The target is peptide methionine sulfoxide reductase MsrB.

Target sequence: MSKADKIDKSGQAKSTVSEAEWRKKLTPEQFHVTREHGTERAFSHPYYQDKRAGMYRCVCCGAPLFNSDTKYDSGTGWPSFYAPAGKEAVSEHEDRKFFMRRTEVRCAKCEAHLGHVFPDGPEPTGARYCINGVALELDPDEHGGKSGA

Starting minibinder: DKEFEKFFSNLTEEDVYDLAMMFNAKEFNQFVEKFLSFLEKGKVKLSKEQIIKILSIMYEIVANPKTKKKLKEYIKKLKSQ

This is the structural model for those sequences.
């Protein structure tokens, strides 16, 4: 009785991929970080040192998130960017941890947890988007973003 | 103080990565030095195994060579007990 009522086929269109579908699509580490709000080990993903040009896309849904043009070396063990690919690429959500307020960064399309943004970044924005490399997939420049002309 | 004792005694491996992500290198180094101070005073109520894992992660991340040396020495000390 009660379980059948929880699966509402009569009233609601599902707009998101189920947890079970994400578990099949993603590696365990990708799932832990993007769907369970985990943090990858520092220096564990090669993107923190990667210098290639291109678009860093959401590993879950493929949406463009960060252009390599905004990537910089923050001296941390995580890839860092001073701006997202566009205003609508990410969403920001406040949380609290360690007695401090933090600003969580998620993919705007599929709500994947990406990392956090901090106000100690470089010019021009002053922002440091500190992002789990596991949450990203680099699309190198020949697929990449900018019109040449 | 008592808030730091409680905080450090509940610290997990992932918390260390979260803090390293949150802090810049200088702030993270200060955090590590504070943890070592409480550890030396016997104010961290974690198992020896958990402490070794946490110190090893801190060693991996910390850039300051003096702090890295302190971490390495403390890990060796704990493993020899």
């Amino acid at each position: 009785m009660s379980k059948a009522d929880k699966i509402d086929k009569s009233g609601q269109a599902k707009s998101t991929v189920s947890e079970a579908e994400w578990r099949k699509k993603l590696t365990p580490e990708q799932f832990h970080v993007t769907r369970e709000h985990g943090t990858e080990r520092a220096f564990s993903h090669p993107y923190y040192q990667d210098k290639r040009a291109g678009m860093y896309r959401c590993v879950c849904c493929g949406a463009p998130l960060f252009n390599s043009d905004t990537k910089y070396d923050s001296g941390t063990g995580w890839p860092s960017f001073y701006a997202p690919a566009g205003k609508e690429a990410v969403s920001e959500h406040e949380d609290r941890k360690f007695f401090m307020r933090r600003t969580e960064v998620r993919c705007a399309k599929c709500e994947a947890h990406l990392g956090h943004v901090f106000p100690d970044g470089p010019e021009p924005t002053g922002a440091r988007y500190c992002i789990n490399g596991v949450a990203l997939e680099l699309d190198p420049d020949e697929h990449g973003g900018k019109s040449g002309a | 103080d008592k808030e730091f004792e409680k905080f450090f005694s509940n610290l997990t491996e992932e918390d260390v990565y979260d803090l390293a992500m949150m802090f810049n290198a200088k702030e993270f180094n200060q955090f590590v030095e504070k943890f070592l101070s409480f550890l030396e005073k016997g104010k961290v109520k974690l198992s020896k195994e958990q402490i070794i894992k946490i110190l090893s992660i801190m060693y991996e991340i910390v850039a300051n060579p003096k702090t890295k040396k302190k971490l390495k020495e403390y890990i060796k000390k704990l493993k020899s007990q």

All structures and effects described here come from computation, not from experiment.

The first design makes the replacements Y17N/F23L/A63L. Binder Tyr17 lies against target Arg41, Ala42 and Trp78, binder Phe23 meets target Met100, and binder Ala63 has no stable contact. The modelled interaction gets stronger, and all three are kept. Asn17 hydrogen-bonds to the target backbone at Glu40 and Ala42, while neither leucine makes lasting contact. A short amide suits an exposed loop backbone, a plausible but unisolated source of the gain.

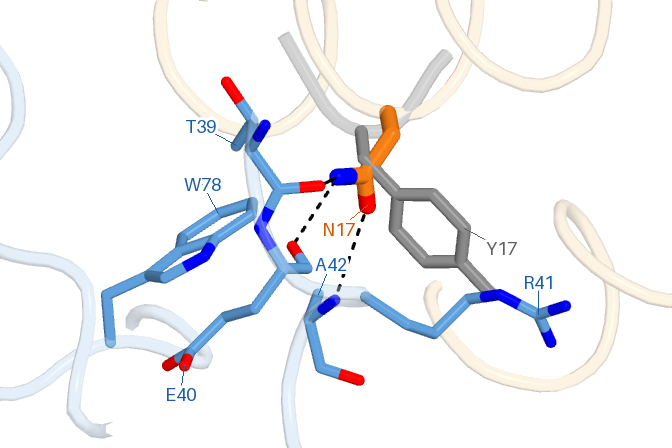
Y17N, with the old side chain gray, the new one orange, and target residues including Glu40, Arg41, Ala42 and Trp78 blue. Here and below, any dashes link polar atoms that lie close in one sampled model; the discussion ignores those that don't recur across predictions.

Next, N24S/A25I changes two binder residues without steady partners. This is expected to help greatly, and the pair is carried forward. Ile25, in helix 3, nestles against target Thr76, Asp120 and Arg128 and hydrogen-bonds to Asp120 through its backbone, while binder Ser24 only grazes the surface. The pair probably adds a second anchor.

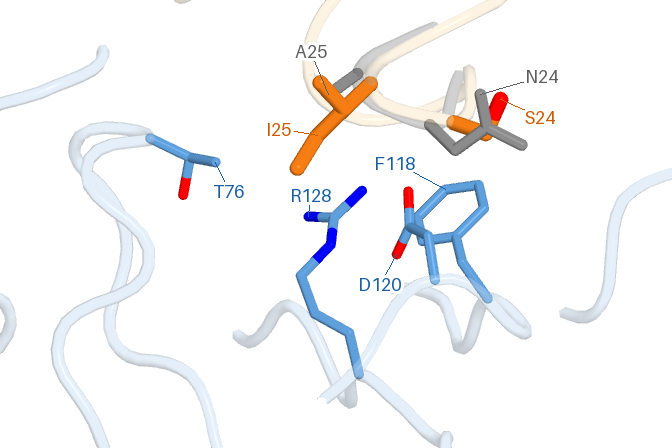
N24S/A25I near target Thr76, Phe118, Asp120 and Arg128, with the old binder overlaid on the new pose.

In A20L/I61A, the outgoing residues touch target Trp78 and Ala42, respectively. The modelled interaction becomes much weaker. Leu20 still meets the tryptophan, but binder Ala61 loses contact, so crowding, lost packing or both may be responsible.

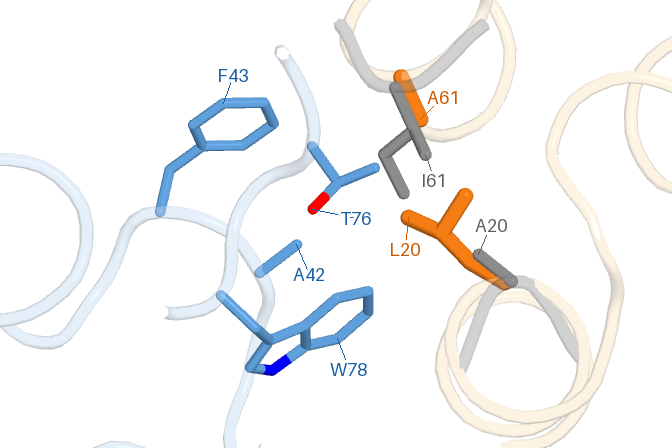
A20L/I61A beside target Ala42, Phe43, Thr76 and Trp78.

E3R/K53R alters two binder positions outside the interface. It is expected to hurt. Neither arginine engages the target, and binder Glu60 gains a salt bridge to target Arg41, so the contacts leave the loss unexplained.

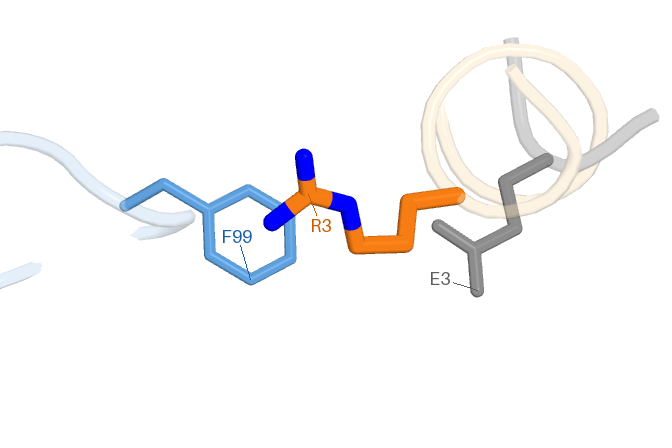
E3R with target Phe99.

N17F/M21S replaces the binder's backbone-binding Asn17 and its Met21, which sits among target Thr39, Trp78, Cys130, Ile131 and Asn132. A far weaker modelled interaction results. The binder cannot be placed reliably, perhaps because the amide and a well-enclosed nonpolar side chain disappear together.

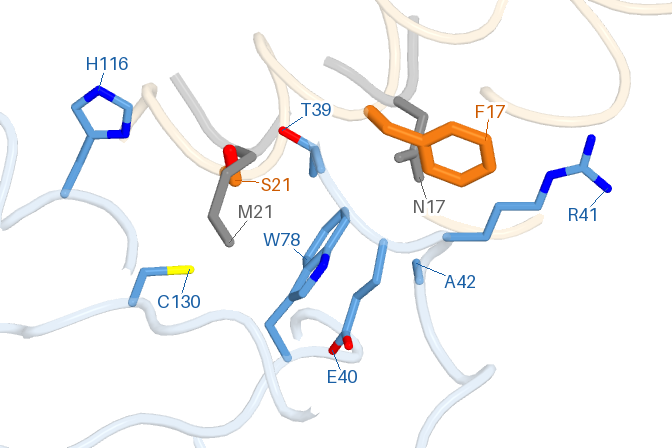
N17F/M21S with target Thr39, Glu40, Ala42, Trp78 and Cys130.

S24V/L63F changes two binder loop residues: Ser24 brushes target Phe118, Asp120 and Arg128, and binder Leu63 now rests on target Gly75. The pair is expected to hurt considerably. Val24 presses on target Phe118 and Asp120, while the new phenylalanine hardly reaches Gly75. Either loop may accommodate extra bulk poorly.

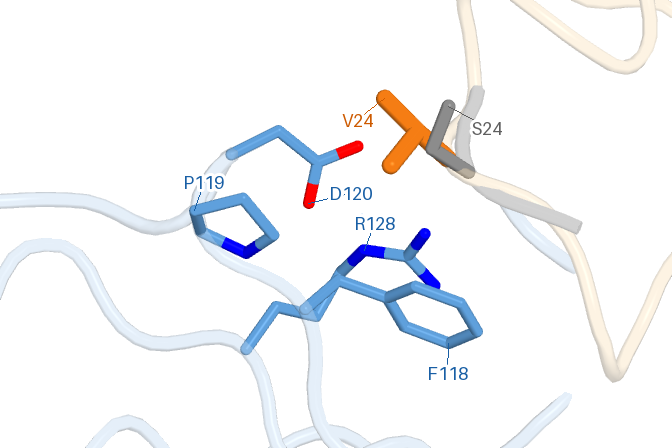
S24V beside target Phe118, Asp120 and Arg128.

D18E/L63P replaces binder Asp18, in slight contact with target Thr39, and the same leucine. The modelled interaction weakens sharply. Glu18 forms a salt bridge to target Lys97 and touches Phe98, but binder Pro63 loses most of its contact. The new charge pair may not repay a loss of packing or a constrained loop.

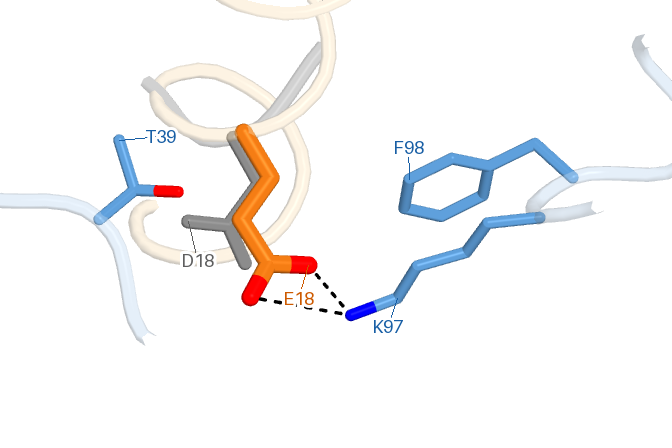
D18E with target Thr39, Lys97 and Phe98.

N17H/Q30E exchanges the asparagine bonded to target Glu40 and Ala42, plus a glutamine with no regular partner. It is expected to hurt. His17 keeps the hydrogen bond to target Ala42 but loses Glu40 and Trp78, suggesting that the ring only partly mimics the amide.

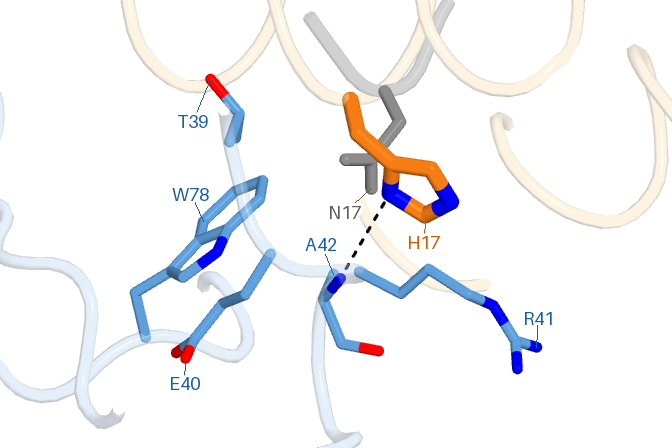
N17H near target Glu40, Arg41, Ala42 and Trp78.

With E13L/A20L, the outgoing glutamate skims target Arg41 and the alanine lies on target Trp78. The modelled interaction gets much weaker. Binder Leu13 has no lasting contact, and Leu20 stays against the tryptophan. A second large loss involving Leu20 suggests limited room there, though neither design isolates it.

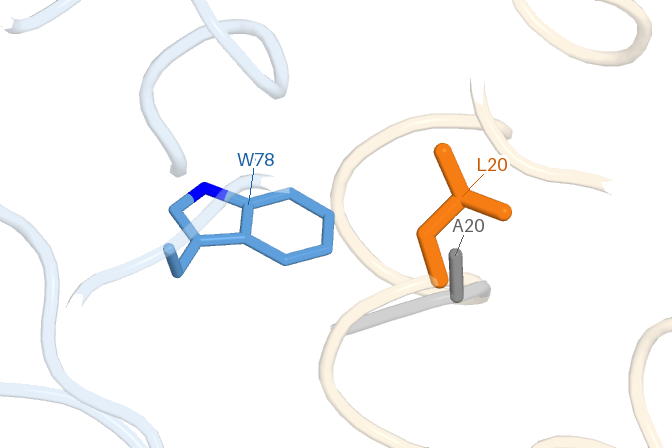
A20L beside target Trp78.

M22F/I57W replaces residues touching target Arg102 and Arg41, respectively. The modelled interaction is essentially unchanged, and the best design so far stays. Phe22 spreads across target Asp95, Lys97, Phe98, Met100, Arg102 and His116, and binder Trp57 adds target Ala42. The cost of fitting larger rings may cancel their extra contact.

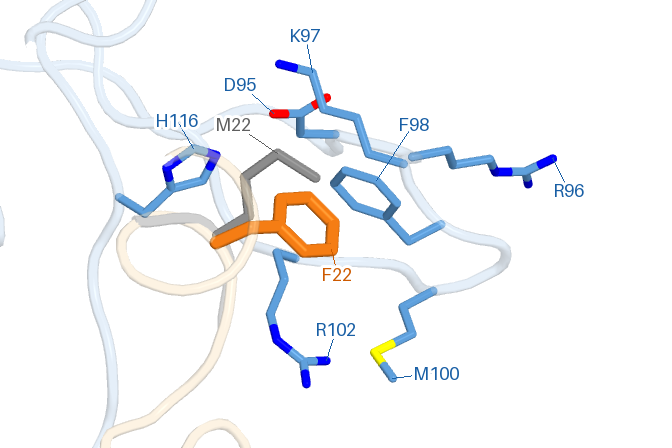
M22F among target Asp95, Lys97, Phe98, Met100, Arg102 and His116.

N17G/L23A/E60N removes the amide that holds the target backbone, a leucine on target Met100 and a glutamate grazing target Phe43. This is expected to hurt badly. The new alanine and asparagine lie against those same partners, but binder Gly17 only skims target Thr39 and Trp78. The lost hydrogen bonds are a likely cause.

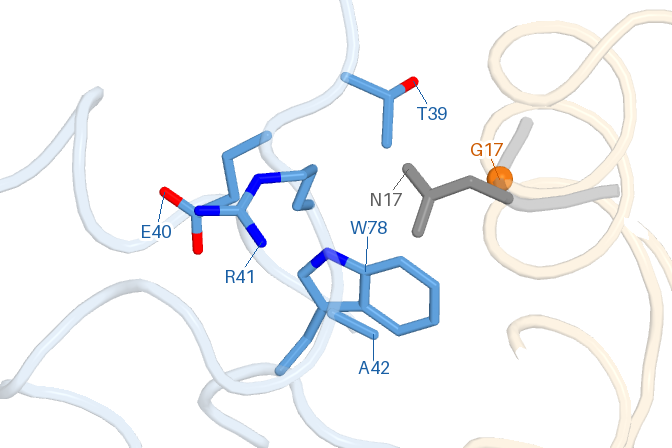
N17G with target Thr39, Glu40, Ala42 and Trp78.

A20I/M22L changes the alanine on target Trp78 and the methionine on target Arg102. The modelled interaction is far weaker. No dependable binding geometry emerges; a branched side chain at binder position 20 may crowd the tryptophan, although Leu22 could contribute.

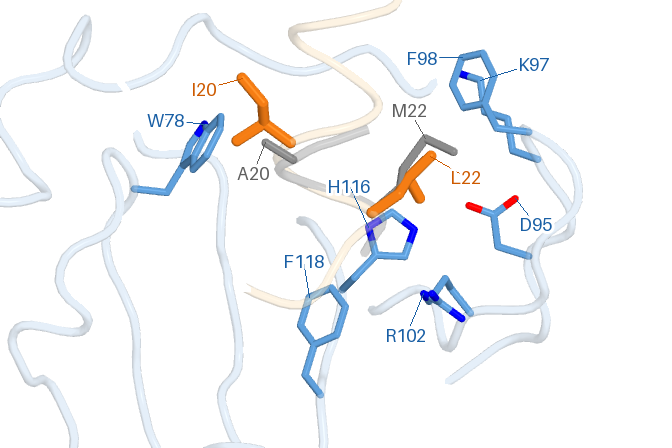
A20I/M22L with target Trp78, Phe98, Arg102 and His116.

A20G/I25F alters that alanine again, along with the isoleucine against target Thr76, Asp120 and Arg128. The combination is expected to hurt greatly. Binder Gly20 retains only a faint touch on the tryptophan, while Phe25 keeps all the isoleucine's partners. The ring may fit less well, but the contacts do not settle the cause.

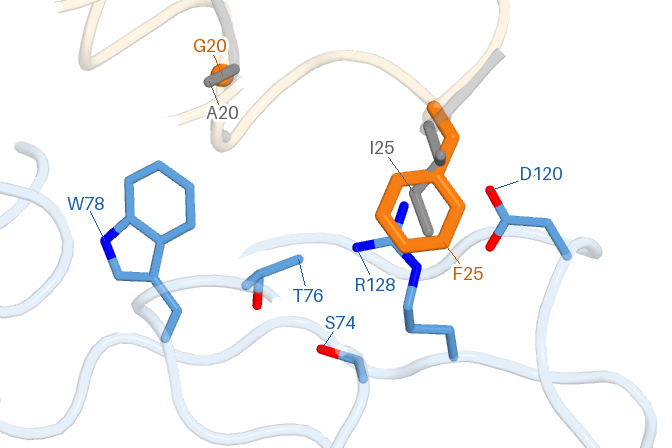
A20G/I25F near target Thr76, Trp78, Asp120 and Arg128.

N17Y/A20G/E60Q replaces the binder's partners for the target's Glu40 and Ala42 backbone, Trp78 and, marginally, Phe43. The modelled interaction gets weaker. Tyr17 leans on target Arg41 and Ala42 without hydrogen bonds, a loss that may outweigh closer contact of binder Gln60 with target Phe43 and binder Ile61 with target Trp78.

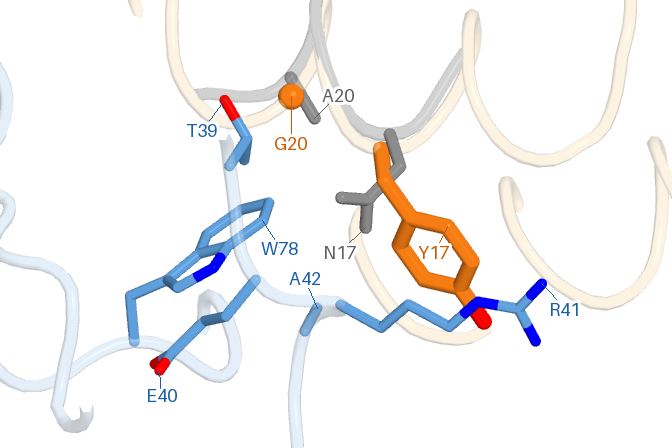
N17Y/A20G beside target Glu40, Arg41, Ala42 and Trp78.

S24N/K76E changes the serine lightly touching target Phe118, Asp120 and Arg128, and a lysine outside the interface. It is expected to hurt substantially. Asn24 contacts only target Phe118, and binder Glu76 finds no partner. As with valine, position 24 may lack room, though the charge reversal could also matter.

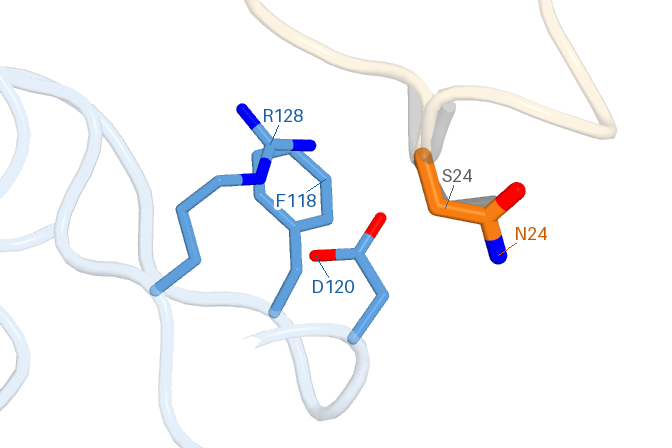
S24N with target Phe118, Asp120 and Arg128.

In N17R/D18S/L63F, the old residues respectively hydrogen-bond to the target backbone, brush target Thr39 and rest on target Gly75. The modelled interaction weakens greatly. The binder's placement becomes uncertain, plausibly in part because a long arginine cannot reproduce the short amide's geometry.

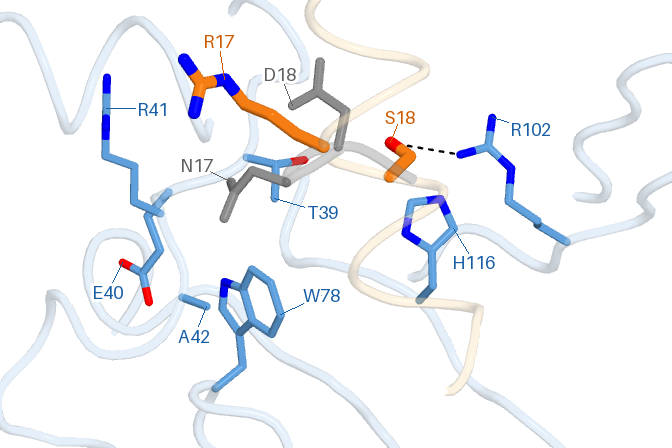
N17R/D18S near target Thr39, Glu40, Arg41, Ala42 and Arg102.

L19H/A20G replaces a leucine lacking steady target contact and the alanine on target Trp78. This is expected to help, and it becomes the best design so far. Binder His19 has no stable partner and Gly20 scarcely meets the tryptophan, but binder Ile61 now reaches that ring and binder Met22 gains target His116. Binder Met21 loses target Ile131. Glycine may let the helices settle differently, yet both earlier Gly20 designs also gained the Ile61 contact and lost ground, so the accompanying replacements appear to matter.

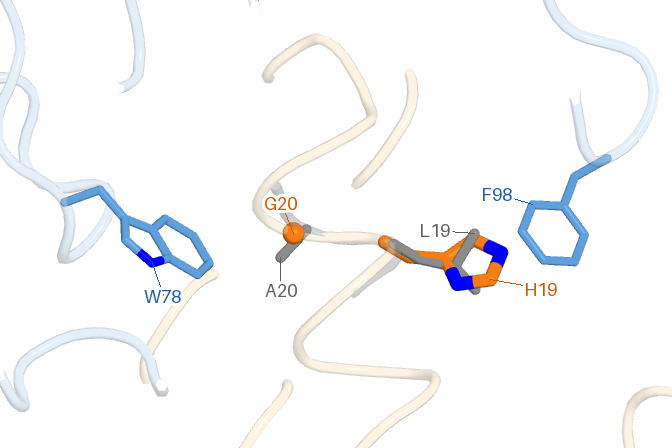
L19H/A20G with target Trp78 and Phe98.

On that background, N17Y/M21Y/E27M replaces the backbone-binding asparagine, the methionine among target Thr39, Trp78, Cys130 and Asn132, and a glutamate on target Met100. The modelled interaction gets far weaker. No trustworthy arrangement is found, possibly because the hydrogen bonds are lost and a rigid ring cannot fit where methionine did.

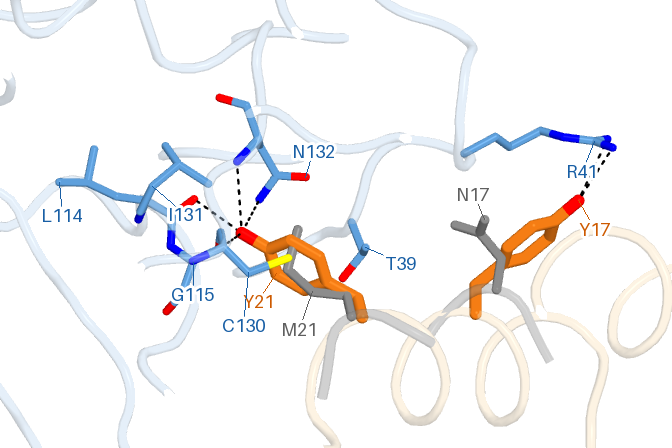
N17Y/M21Y with target Thr39, Arg41, Cys130 and Asn132.

The best design overall carries Y17N/L19H/A20G/F23L/N24S/A25I/A63L. Its interface is predicted with confidence, and its modelled interaction is much stronger than that of the starting binder.

Final sequence: DKEFEKFFSNLTEEDVNDHGMMLSIKEFNQFVEKFLSFLEKGKVKLSKEQIIKILSIMYEIVLNPKTKKKLKEYIKKLKSQ

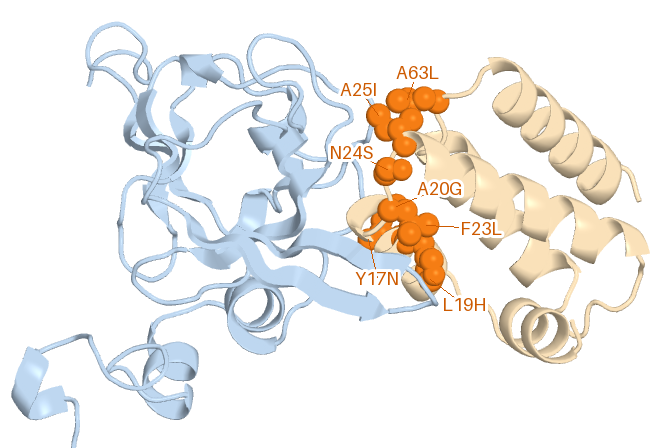
The final complex, with the target pale blue, the binder pale orange and side chains that differ from the start as orange spheres.

The predictions favor three main anchors on the binder, with the caveat that every replacement was tested alongside others. Position 17 favors asparagine, whose short amide binds the target backbone at Glu40 and Ala42. Position 21 favors flexible, nonpolar methionine beside target Trp78 and Cys130. Position 25 favors isoleucine against target Thr76, Asp120 and Arg128. Their neighbors do best when small: glycine (paired with His19) or alanine at binder position 20, and serine at 24. Binder Met22, Leu23, Ile61 and Leu63 supply nonpolar packing around these anchors.

The predictions disfavor giving up the amide at 17, larger side chains at 20 or 24, serine or tyrosine at 21, and phenylalanine at 25 or 63. Added salt bridges or broader aromatic contact do not by themselves signal a stronger modelled interaction.